Nanobody substitutions against the UPF0235 protein KKY_3248

The binder covers a largely hydrophobic surface on the UPF0235 protein KKY_3248 from Devosiaceae, formed by a strand and loops near the N-terminus and a helix near the C-terminus.

Target sequence: MTGPTFYTLLADGARVGLRVTPNADANRIEGARIRADGACLLAVRVCAPPDKGAANTAVIALLAKALSLPKSALTLASGQTSRTKVILVRGEPGPLFSALESLAAR

Starting nanobody sequence: QVQLQESGGGLVQAGGSLRLSCAASGRTSSTLIMGWFRQAPGKEREFVAAIVFFVDITKYVDSVKGRFTISRDNSKNTVYLEMNSLKPEDTAVYYCGASTTYTWGFYSRDSYDYWGQGTQVTVSS

Folding the sequences together gives this model.
Amino acid sequence: MTGPTFYTLLADGARVGLRVTPNADANRIEGARIRADGACLLAVRVCAPPDKGAANTAVIALLAKALSLPKSALTLASGQTSRTKVILVRGEPGPLFSALESLAAR
Amino acid sequence: QVQLQESGGGLVQAGGSLRLSCAASGRTSSTLIMGWFRQAPGKEREFVAAIVFFVDITKYVDSVKGRFTISRDNSKNTVYLEMNSLKPEDTAVYYCGASTTYTWGFYSRDSYDYWGQGTQVTVSS
């Protein structure tokens, strides 16, 4: 819980920054990664190809499962065609904090 | 939309104690963190302590650990900084800040949305 994080909590949810690798060999959340510029993103791999929103759908499904939330609580806020994405997650900050910190530790 | 009012500053001899209060009013329901910063003459405003409202987490700059305690009252509208074993280098204007977001950067003044006017703490040798 110390150091840069890939998320920001608000009273009603979170903003989660992701670095997505499409066309991967598995759907997997790989933990927090710090880029050379100091930005921290959650590294995520999905089997789906990047085109026509398939990767975005796979990413939302994977993250929703990892957070134990319905997909409807997650919205892609930016990065529709980019490997760097921001997802908005609705939820209570306490449970979200615990779940997001667990993902960071991977 | 959030107003912060500090109180409790003053003049104290080295080794003494003070308790600062920060009363929050206005639309406080979205506040996730309150913190204390201090600014000595000729220096930048620096982080002292923070309390995170949705979990039992408090954080301190290393120079005050064991001497300062941040706490929150049951109404959740007032945060305190209990300062013990005060040293001349603790002399500063102490500011209360509030943030509507939680980020790793809560050590940074730029992460806080609202600020009080400050209260002077002077520690004489």
């Amino acid at each position: 819980m110390t150091g840069p994080t890939f998320y920001t909590l608000l009273a009603d949810g979170a903003r989660v920054g992701l670095r997505v690798t499409p066309n991967a060999d598995a759907n997997r959340i790989e933990g927090a990664r710090i880029r050379a510029d100091g930005a921290c993103l959650l590294a995520v791999r999905v089997c789906a190809p990047p085109d026509k929103g398939a990767a975005n759908t796979a990413v939302i499904a994977l993250l929703a499962k990892a957070l134990s939330l319905p997909k409807s609580a997650l919205t892609l806020a930016s990065g529709q065609t980019s490997r760097t994405k921001v997802i908005l997650v609705r939820g209570e900050p306490g449970p979200l904090f615990s779940a997001l910190e667990s993902l960071a530790a991977r | 939309q959030v107003q912060l009012q500090e109180s409790g500053g003053g003049l104290v001899q080295a080794g003494g104690s003070l308790r600062l209060s920060c009363a929050a009013s206005g639309r406080t329901s979205s506040t996730l963190i309150m913190g204390w910063f201090r600014q000595a003459p000729g220096k930048e405003r620096e982080f002292v302590a923070a309390i995170v409202f949705f979990v039992d987490i408090t954080k301190y700059v290393d120079s005050v650990k064991g001497r300062f305690t941040i706490s929150r009252d049951n109404s959740k509208n007032t945060v305190y900084l209990e300062m013990n074993s005060l040293k001349p280098e603790d002399t500063a204007v102490y500011y209360c800040g509030a943030s509507t977001t939680y980020t790793w950067g809560f050590y940074s003044r730029d992460s806080y949305d609202y600020w009080g006017q400050g209260t002077q703490v002077t520690v004489s040798s």

All structures and binding outcomes here are computed, and none has been measured. Residues are numbered sequentially along each chain, not by an antibody scheme. Substitutions are always in the binder, and each variant is built on and compared with the best design so far, initially the starting nanobody.

Binder L32 in CDR1 rests on target L9, L10 and A11, and binder T103 in CDR3 on target T8. Does binding survive L32M+T103K intact?

Prediction: No, it is expected to weaken sharply, and no reliable bound arrangement emerges. Longer, more flexible side chains may fit poorly against the strand, though either substitution could be responsible.

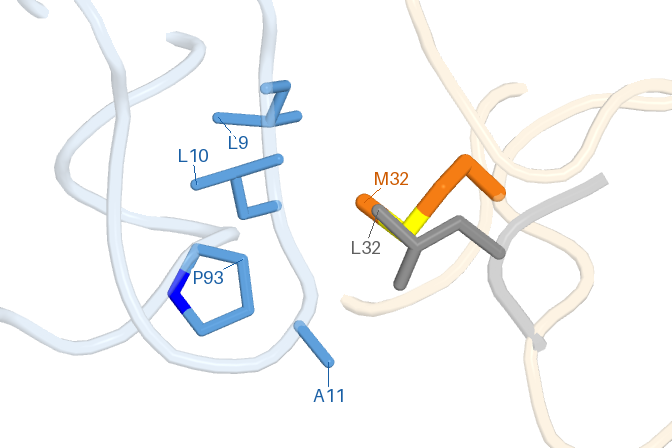
L32M is shown with the old side chain in gray, the new one in orange, and target L9, L10, A11 and P93 in blue. Only one of the repeated predictions is pictured each time, with dashes for its possible hydrogen bonds; the description keeps to bonds found in a majority of the models.

Binder S30 in CDR1 grazes target A11, while binder F54 in CDR2 lies against target L9, P93 and F97. Is binding lower or higher after S30T+F54E?

Prediction: Much lower, with no dependable model of the complex. The likelier cause is F54E, which puts a negative charge where a nonpolar ring bridges strand and helix.

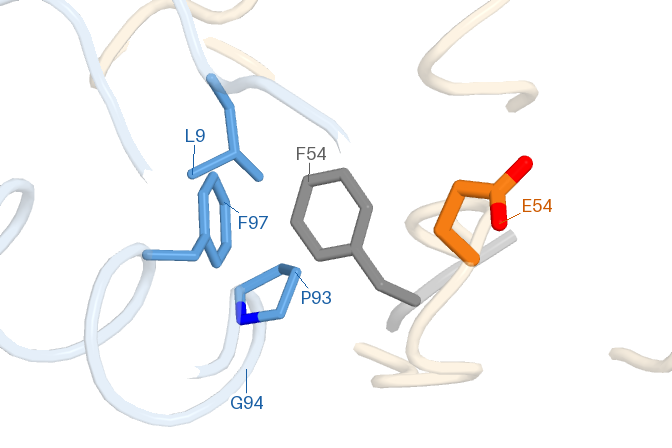
F54E is shown with target L9, P93, G94 and F97.

Could F54L+T103G, replacing that same ring and the threonine on target T8, give the binder a tighter hold?

Prediction: No, the computed hold is far looser and the binder's placement uncertain. Leucine is hydrophobic but lacks the ring's broad face, and glycine may make CDR3 too flexible.

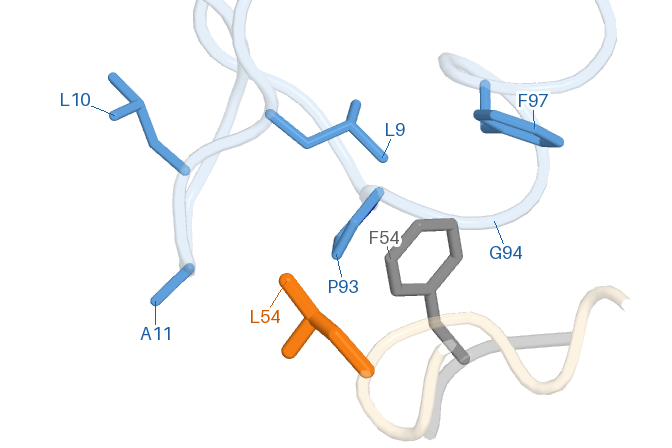
F54L appears among target L9, L10, A11, P93 and F97.

In CDR3, binder T101 touches target T8 and L10. Binder Y102 touches target Y7, L9 and F97, and its backbone hydrogen bonds to that of L9. Should I worry that T101I+Y102V might wreck binding?

Prediction: Yes, binding is predicted to worsen greatly, leaving no trustworthy contacts to inspect. Valine can still make backbone bonds, but may be too short to reach the helix.

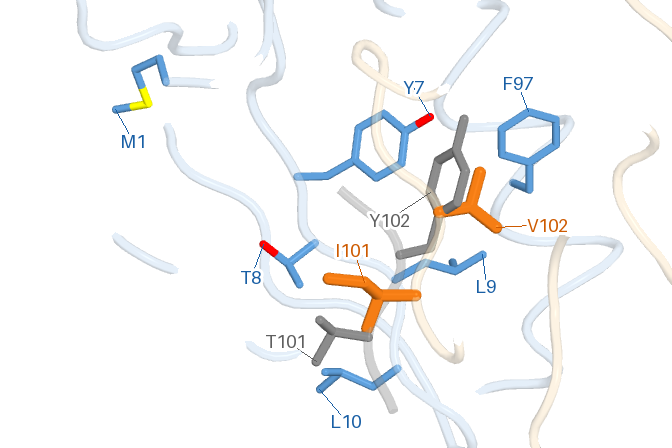
T101I+Y102V is shown with target Y7, T8, L9, L10 and F97.

Binder L32 sits on target L9 through A11, and binder W104 in CDR3 lies along target T2 through T5. Does binding survive L32M+W104L intact?

Prediction: No, modelled binding falls steeply, and the binder finds no convincing position. Losing tryptophan's large surface could explain this, but so could L32M, which also features in an earlier loss.

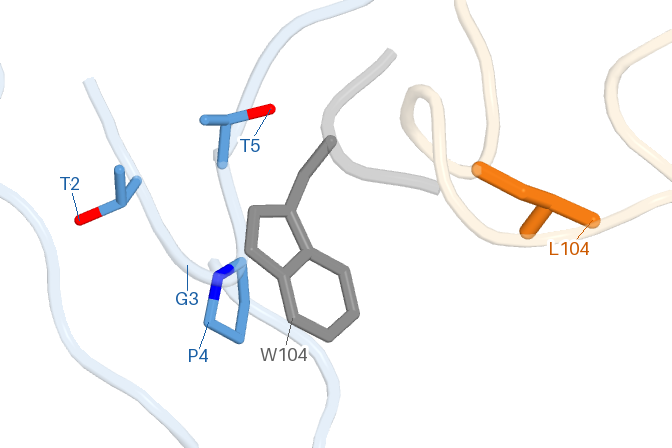
W104L is overlaid on the earlier pose beside target T2, G3, P4 and T5.

Binder F54 and its CDR2 neighbor I57 both lean on target F97. Is binding lower or higher after F54Y+I57F?

Prediction: Far lower, and the geometry of the complex is unresolved. An added hydroxyl and an extra ring may crowd the helix, so aromatic character alone does not seem sufficient.

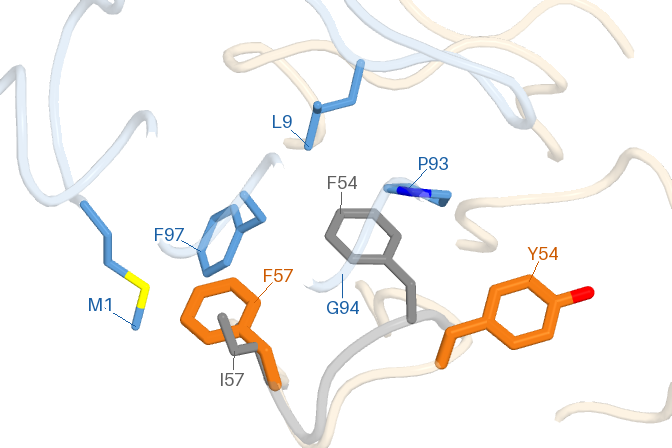
F54Y+I57F is overlaid on the earlier pose near target L9, P93 and F97.

Binder F54 and Y102 both contact target L9 and F97. Could F54N+Y102W tighten the hold?

Prediction: No, a much looser hold is expected, without a credible bound structure. Asparagine brings a small polar amide to a greasy patch, while tryptophan may be too bulky for the tyrosine's place.

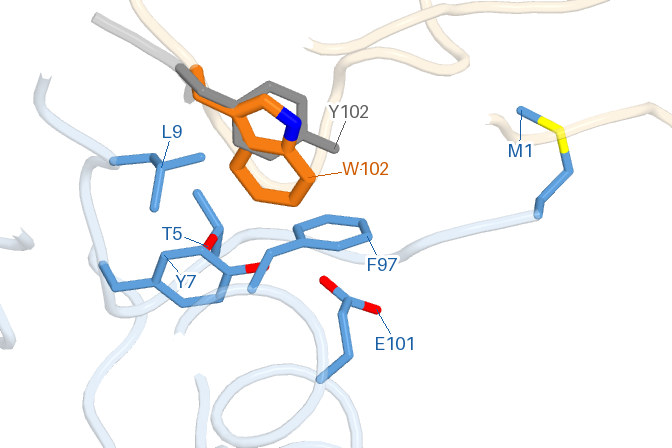
Y102W is shown with target T5, Y7, L9, F97 and E101.

F54I+Y102Q replaces the same rings over target L9 and F97. I'm worried it might wreck binding. Should I be?

Prediction: Yes, predicted binding is much worse, and the binder cannot be placed reliably. Removing both rings probably leaves the hydrophobic patch poorly covered. The starting nanobody remains the best design so far.

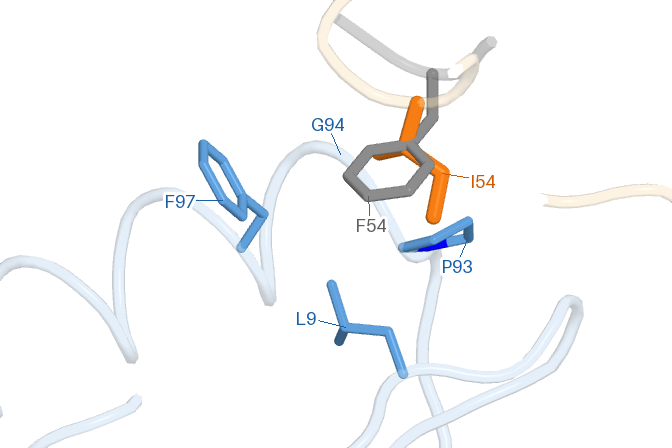
F54I is overlaid on the earlier pose beside target L9, P93, G94 and F97.

Binder T31 in CDR1 has no lasting contact with the target, and binder V55 in CDR2 touches target F97. Does binding survive T31I+V55K intact?

Prediction: Yes, and it is predicted to improve, so both substitutions carry forward. Binder K55 lies against target G94 and F97 and hydrogen bonds to target S98, while binder I31 still makes no consistent contact. Binder Y102 loses its packing against target Y7, as does binder T103 against target T8. Lysine's carbon chain and polar tip may suit the helix, but an indirect benefit from T31I is also possible.

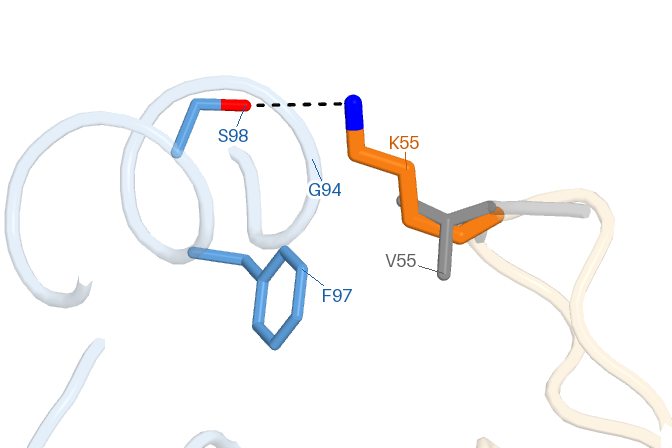
V55K is shown with target G94, F97 and S98.

Binder Y102 now touches target M1, L9 and F97, while binder T103 only brushes target T5 and Y7. Is binding lower or higher after Y102F+T103N?

Prediction: Higher, making this the best design so far. Binder F102 keeps the backbone bond to target L9 and the packing against L9 and F97, and binder N103 meets target T8. Binder W104 leaves target G3 and P4 to rest on F97 and hydrogen bond to E101 in the target helix, and binder L32 reaches target P93. Dropping the hydroxyl may let the tryptophan settle there, although the asparagine could also be reshaping CDR3.

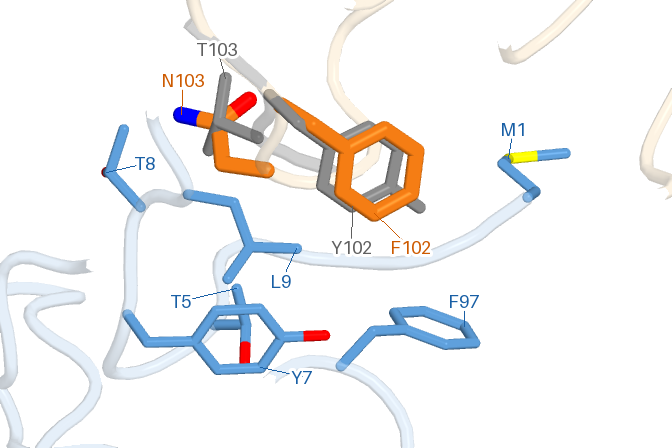
Y102F+T103N appears with target M1, T5, Y7, T8, L9 and F97.

Binder F54 covers target L9, P93, G94 and F97, sharing L9 and F97 with binder F102. Could F54M+F102I give a tighter hold?

Prediction: No, the modelled hold is far looser, with no clear binding position. Both replacements are hydrophobic, which suggests that ring shape matters as well as greasiness.

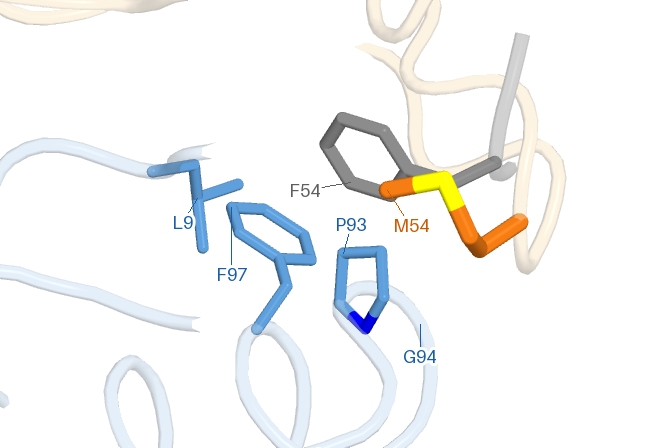
F54M is shown beside target L9, P93, G94 and F97.

Binder K55 touches target F97 and bonds to S98, binder N103 touches target T8, and binder F106 in CDR3 makes no regular contact. Should I worry about K55P+N103T+F106L?

Prediction: Yes, binding is expected to suffer badly, and the complex is too uncertain to interpret. Proline may distort CDR2, though undoing the asparagine or shrinking residue 106 could also unsettle CDR3.

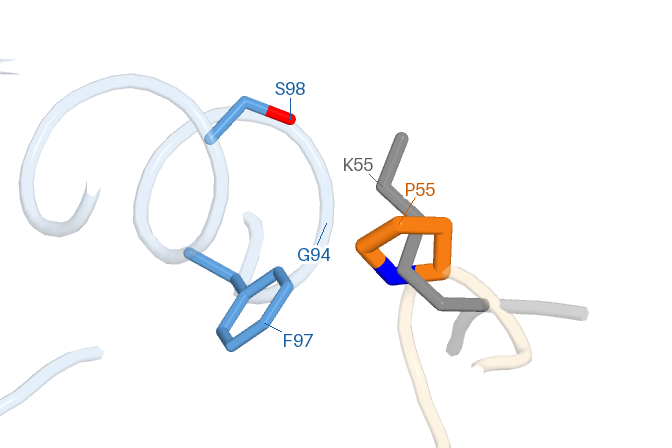
K55P is shown with target G94, F97 and S98.

Binder S30 skims target A11, binder K55 meets target F97 and S98, and binder F102 spans target L9 and F97. Does binding survive S30N+K55R+F102L intact?

Prediction: No, computed binding weakens greatly. Binder N30 settles against target A11 and the arginine preserves the lysine's contacts, but binder L102 loses target F97 while holding on to L9. Binder T101 loses target T8, and binder W104 trades packing against target E101 for Y7. The missing ring at 102 is a plausible cause, though it is not tested alone.

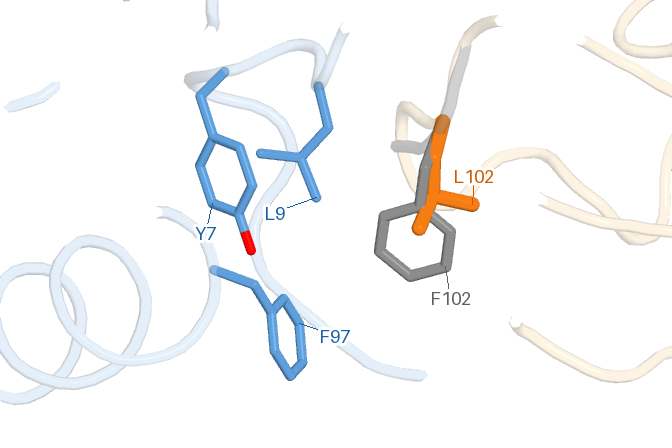
F102L appears with target Y7, L9 and F97.

Binder F54 bridges target L9 and the helix, and binder W104 contacts target T5, F97 and E101. Is binding lower or higher after F54T+W104K?

Prediction: Much lower, with no well-defined complex. Lysine could in principle pair with target E101, but any such attraction seems unable to make up for removing both aromatic side chains.

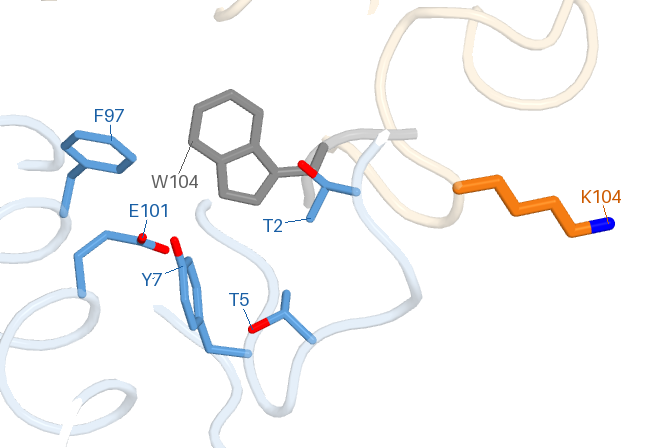
W104K is overlaid on the earlier pose near target T5, Y7, F97 and E101.

Binder T101 rests on target T8 and L10, while binder S108 in CDR3 has no persistent contact. Could T101S+S108R tighten the hold?

Prediction: No, the expected hold stays similar, and the variant is not kept. Binder S101 only grazes target T8, L9 and L10, and binder R108 brushes target T2. The threonine's methyl group appears dispensable.

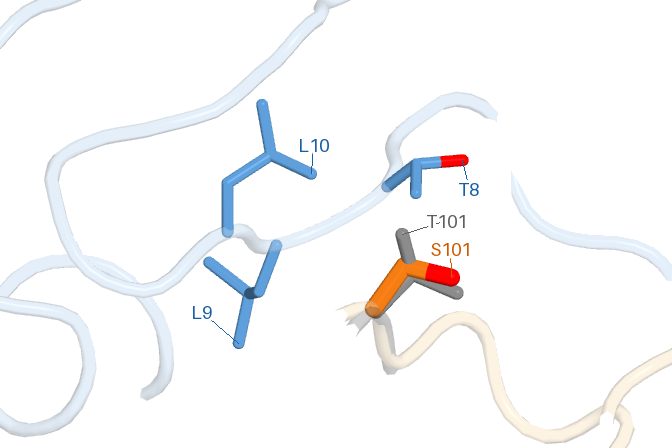
T101S is shown with target T8, L9 and L10.

Binder F102 sits on target L9 and F97, and binder N103 on target T8. I'm worried F102W+N103Y might wreck binding. Should I be?

Prediction: Yes, a large loss is predicted. Binder W102 retains the packing and the backbone bond, whereas binder Y103 leaves target T8 and only skims T5 and Y7. These modest contact changes hardly explain so large a drop, but the added bulk may strain CDR3.

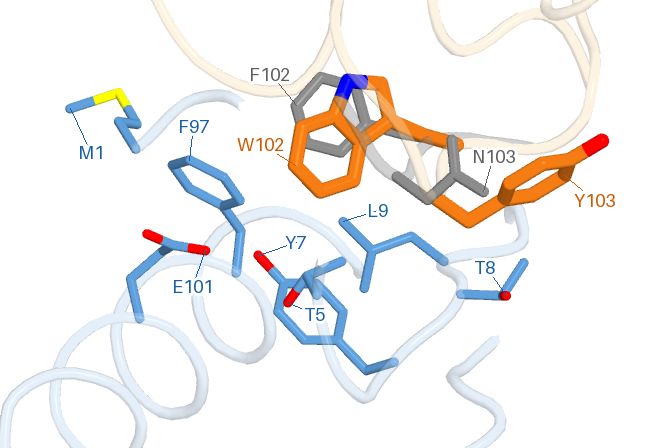
F102W+N103Y appears with target T5, Y7, T8, L9 and F97.

Binder I33 in CDR1 makes no sustained contact, binder K55 engages target F97 and S98, and binder T101 touches target T8 and L10. Does binding survive I33V+K55V+T101S intact?

Prediction: Yes, and modelled binding improves, so all three are kept. Binder V55 touches target F97 without the bond to S98, binder S101 lightly brushes the strand, and binder V33 stays off the interface. Binder L32 also loses target P93. The contacts do not explain the gain, but they suggest that the bond to S98 is not essential.

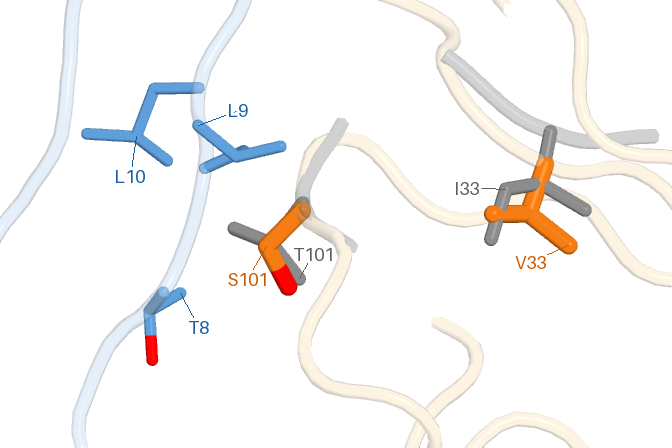
I33V+T101S is shown with target T8, L9 and L10.

This last variant is the best design overall and is predicted to bind far better than the starting nanobody, with a confidently modelled interface. It carries T31I+I33V+T101S+Y102F+T103N, with position 55 back at valine.

Final sequence: QVQLQESGGGLVQAGGSLRLSCAASGRTSSILVMGWFRQAPGKEREFVAAIVFFVDITKYVDSVKGRFTISRDNSKNTVYLEMNSLKPEDTAVYYCGASTSFNWGFYSRDSYDYWGQGTQVTVSS

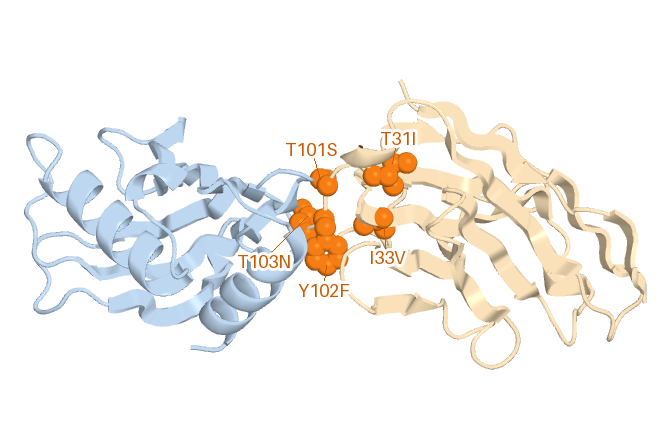
The final complex has the target in pale blue and the binder in pale orange, with side chains that differ from the start as orange spheres.

What does this target want from a binder?

The predictions favor hydrophobic cover over target L9 and F97, supplied by phenylalanines at binder positions 54 and 102, with the backbone of 102 hydrogen bonded to that of L9. They also favor tryptophan at binder position 104, which in the final model lies against target T5, F97 and E101 and hydrogen bonds to Y7 and E101. Around these rings, binder L32 covers target L9 through A11, binder V55 and I57 flank target F97, and the compact, polar binder N103 meets target P4 and T8. There is some latitude in the binder, with valine or lysine accepted at 55 and serine or threonine at 101.

The predictions disfavor replacing binder F54, even with tyrosine or another hydrophobic residue, shrinking W104, or putting tryptophan or a nonaromatic residue at 102. Variants with methionine at 32, proline at 55, phenylalanine at 57, or lysine, glycine or tyrosine at 103 also fare poorly. Because every variant combines substitutions, each of these preferences is inferred from the overall pattern.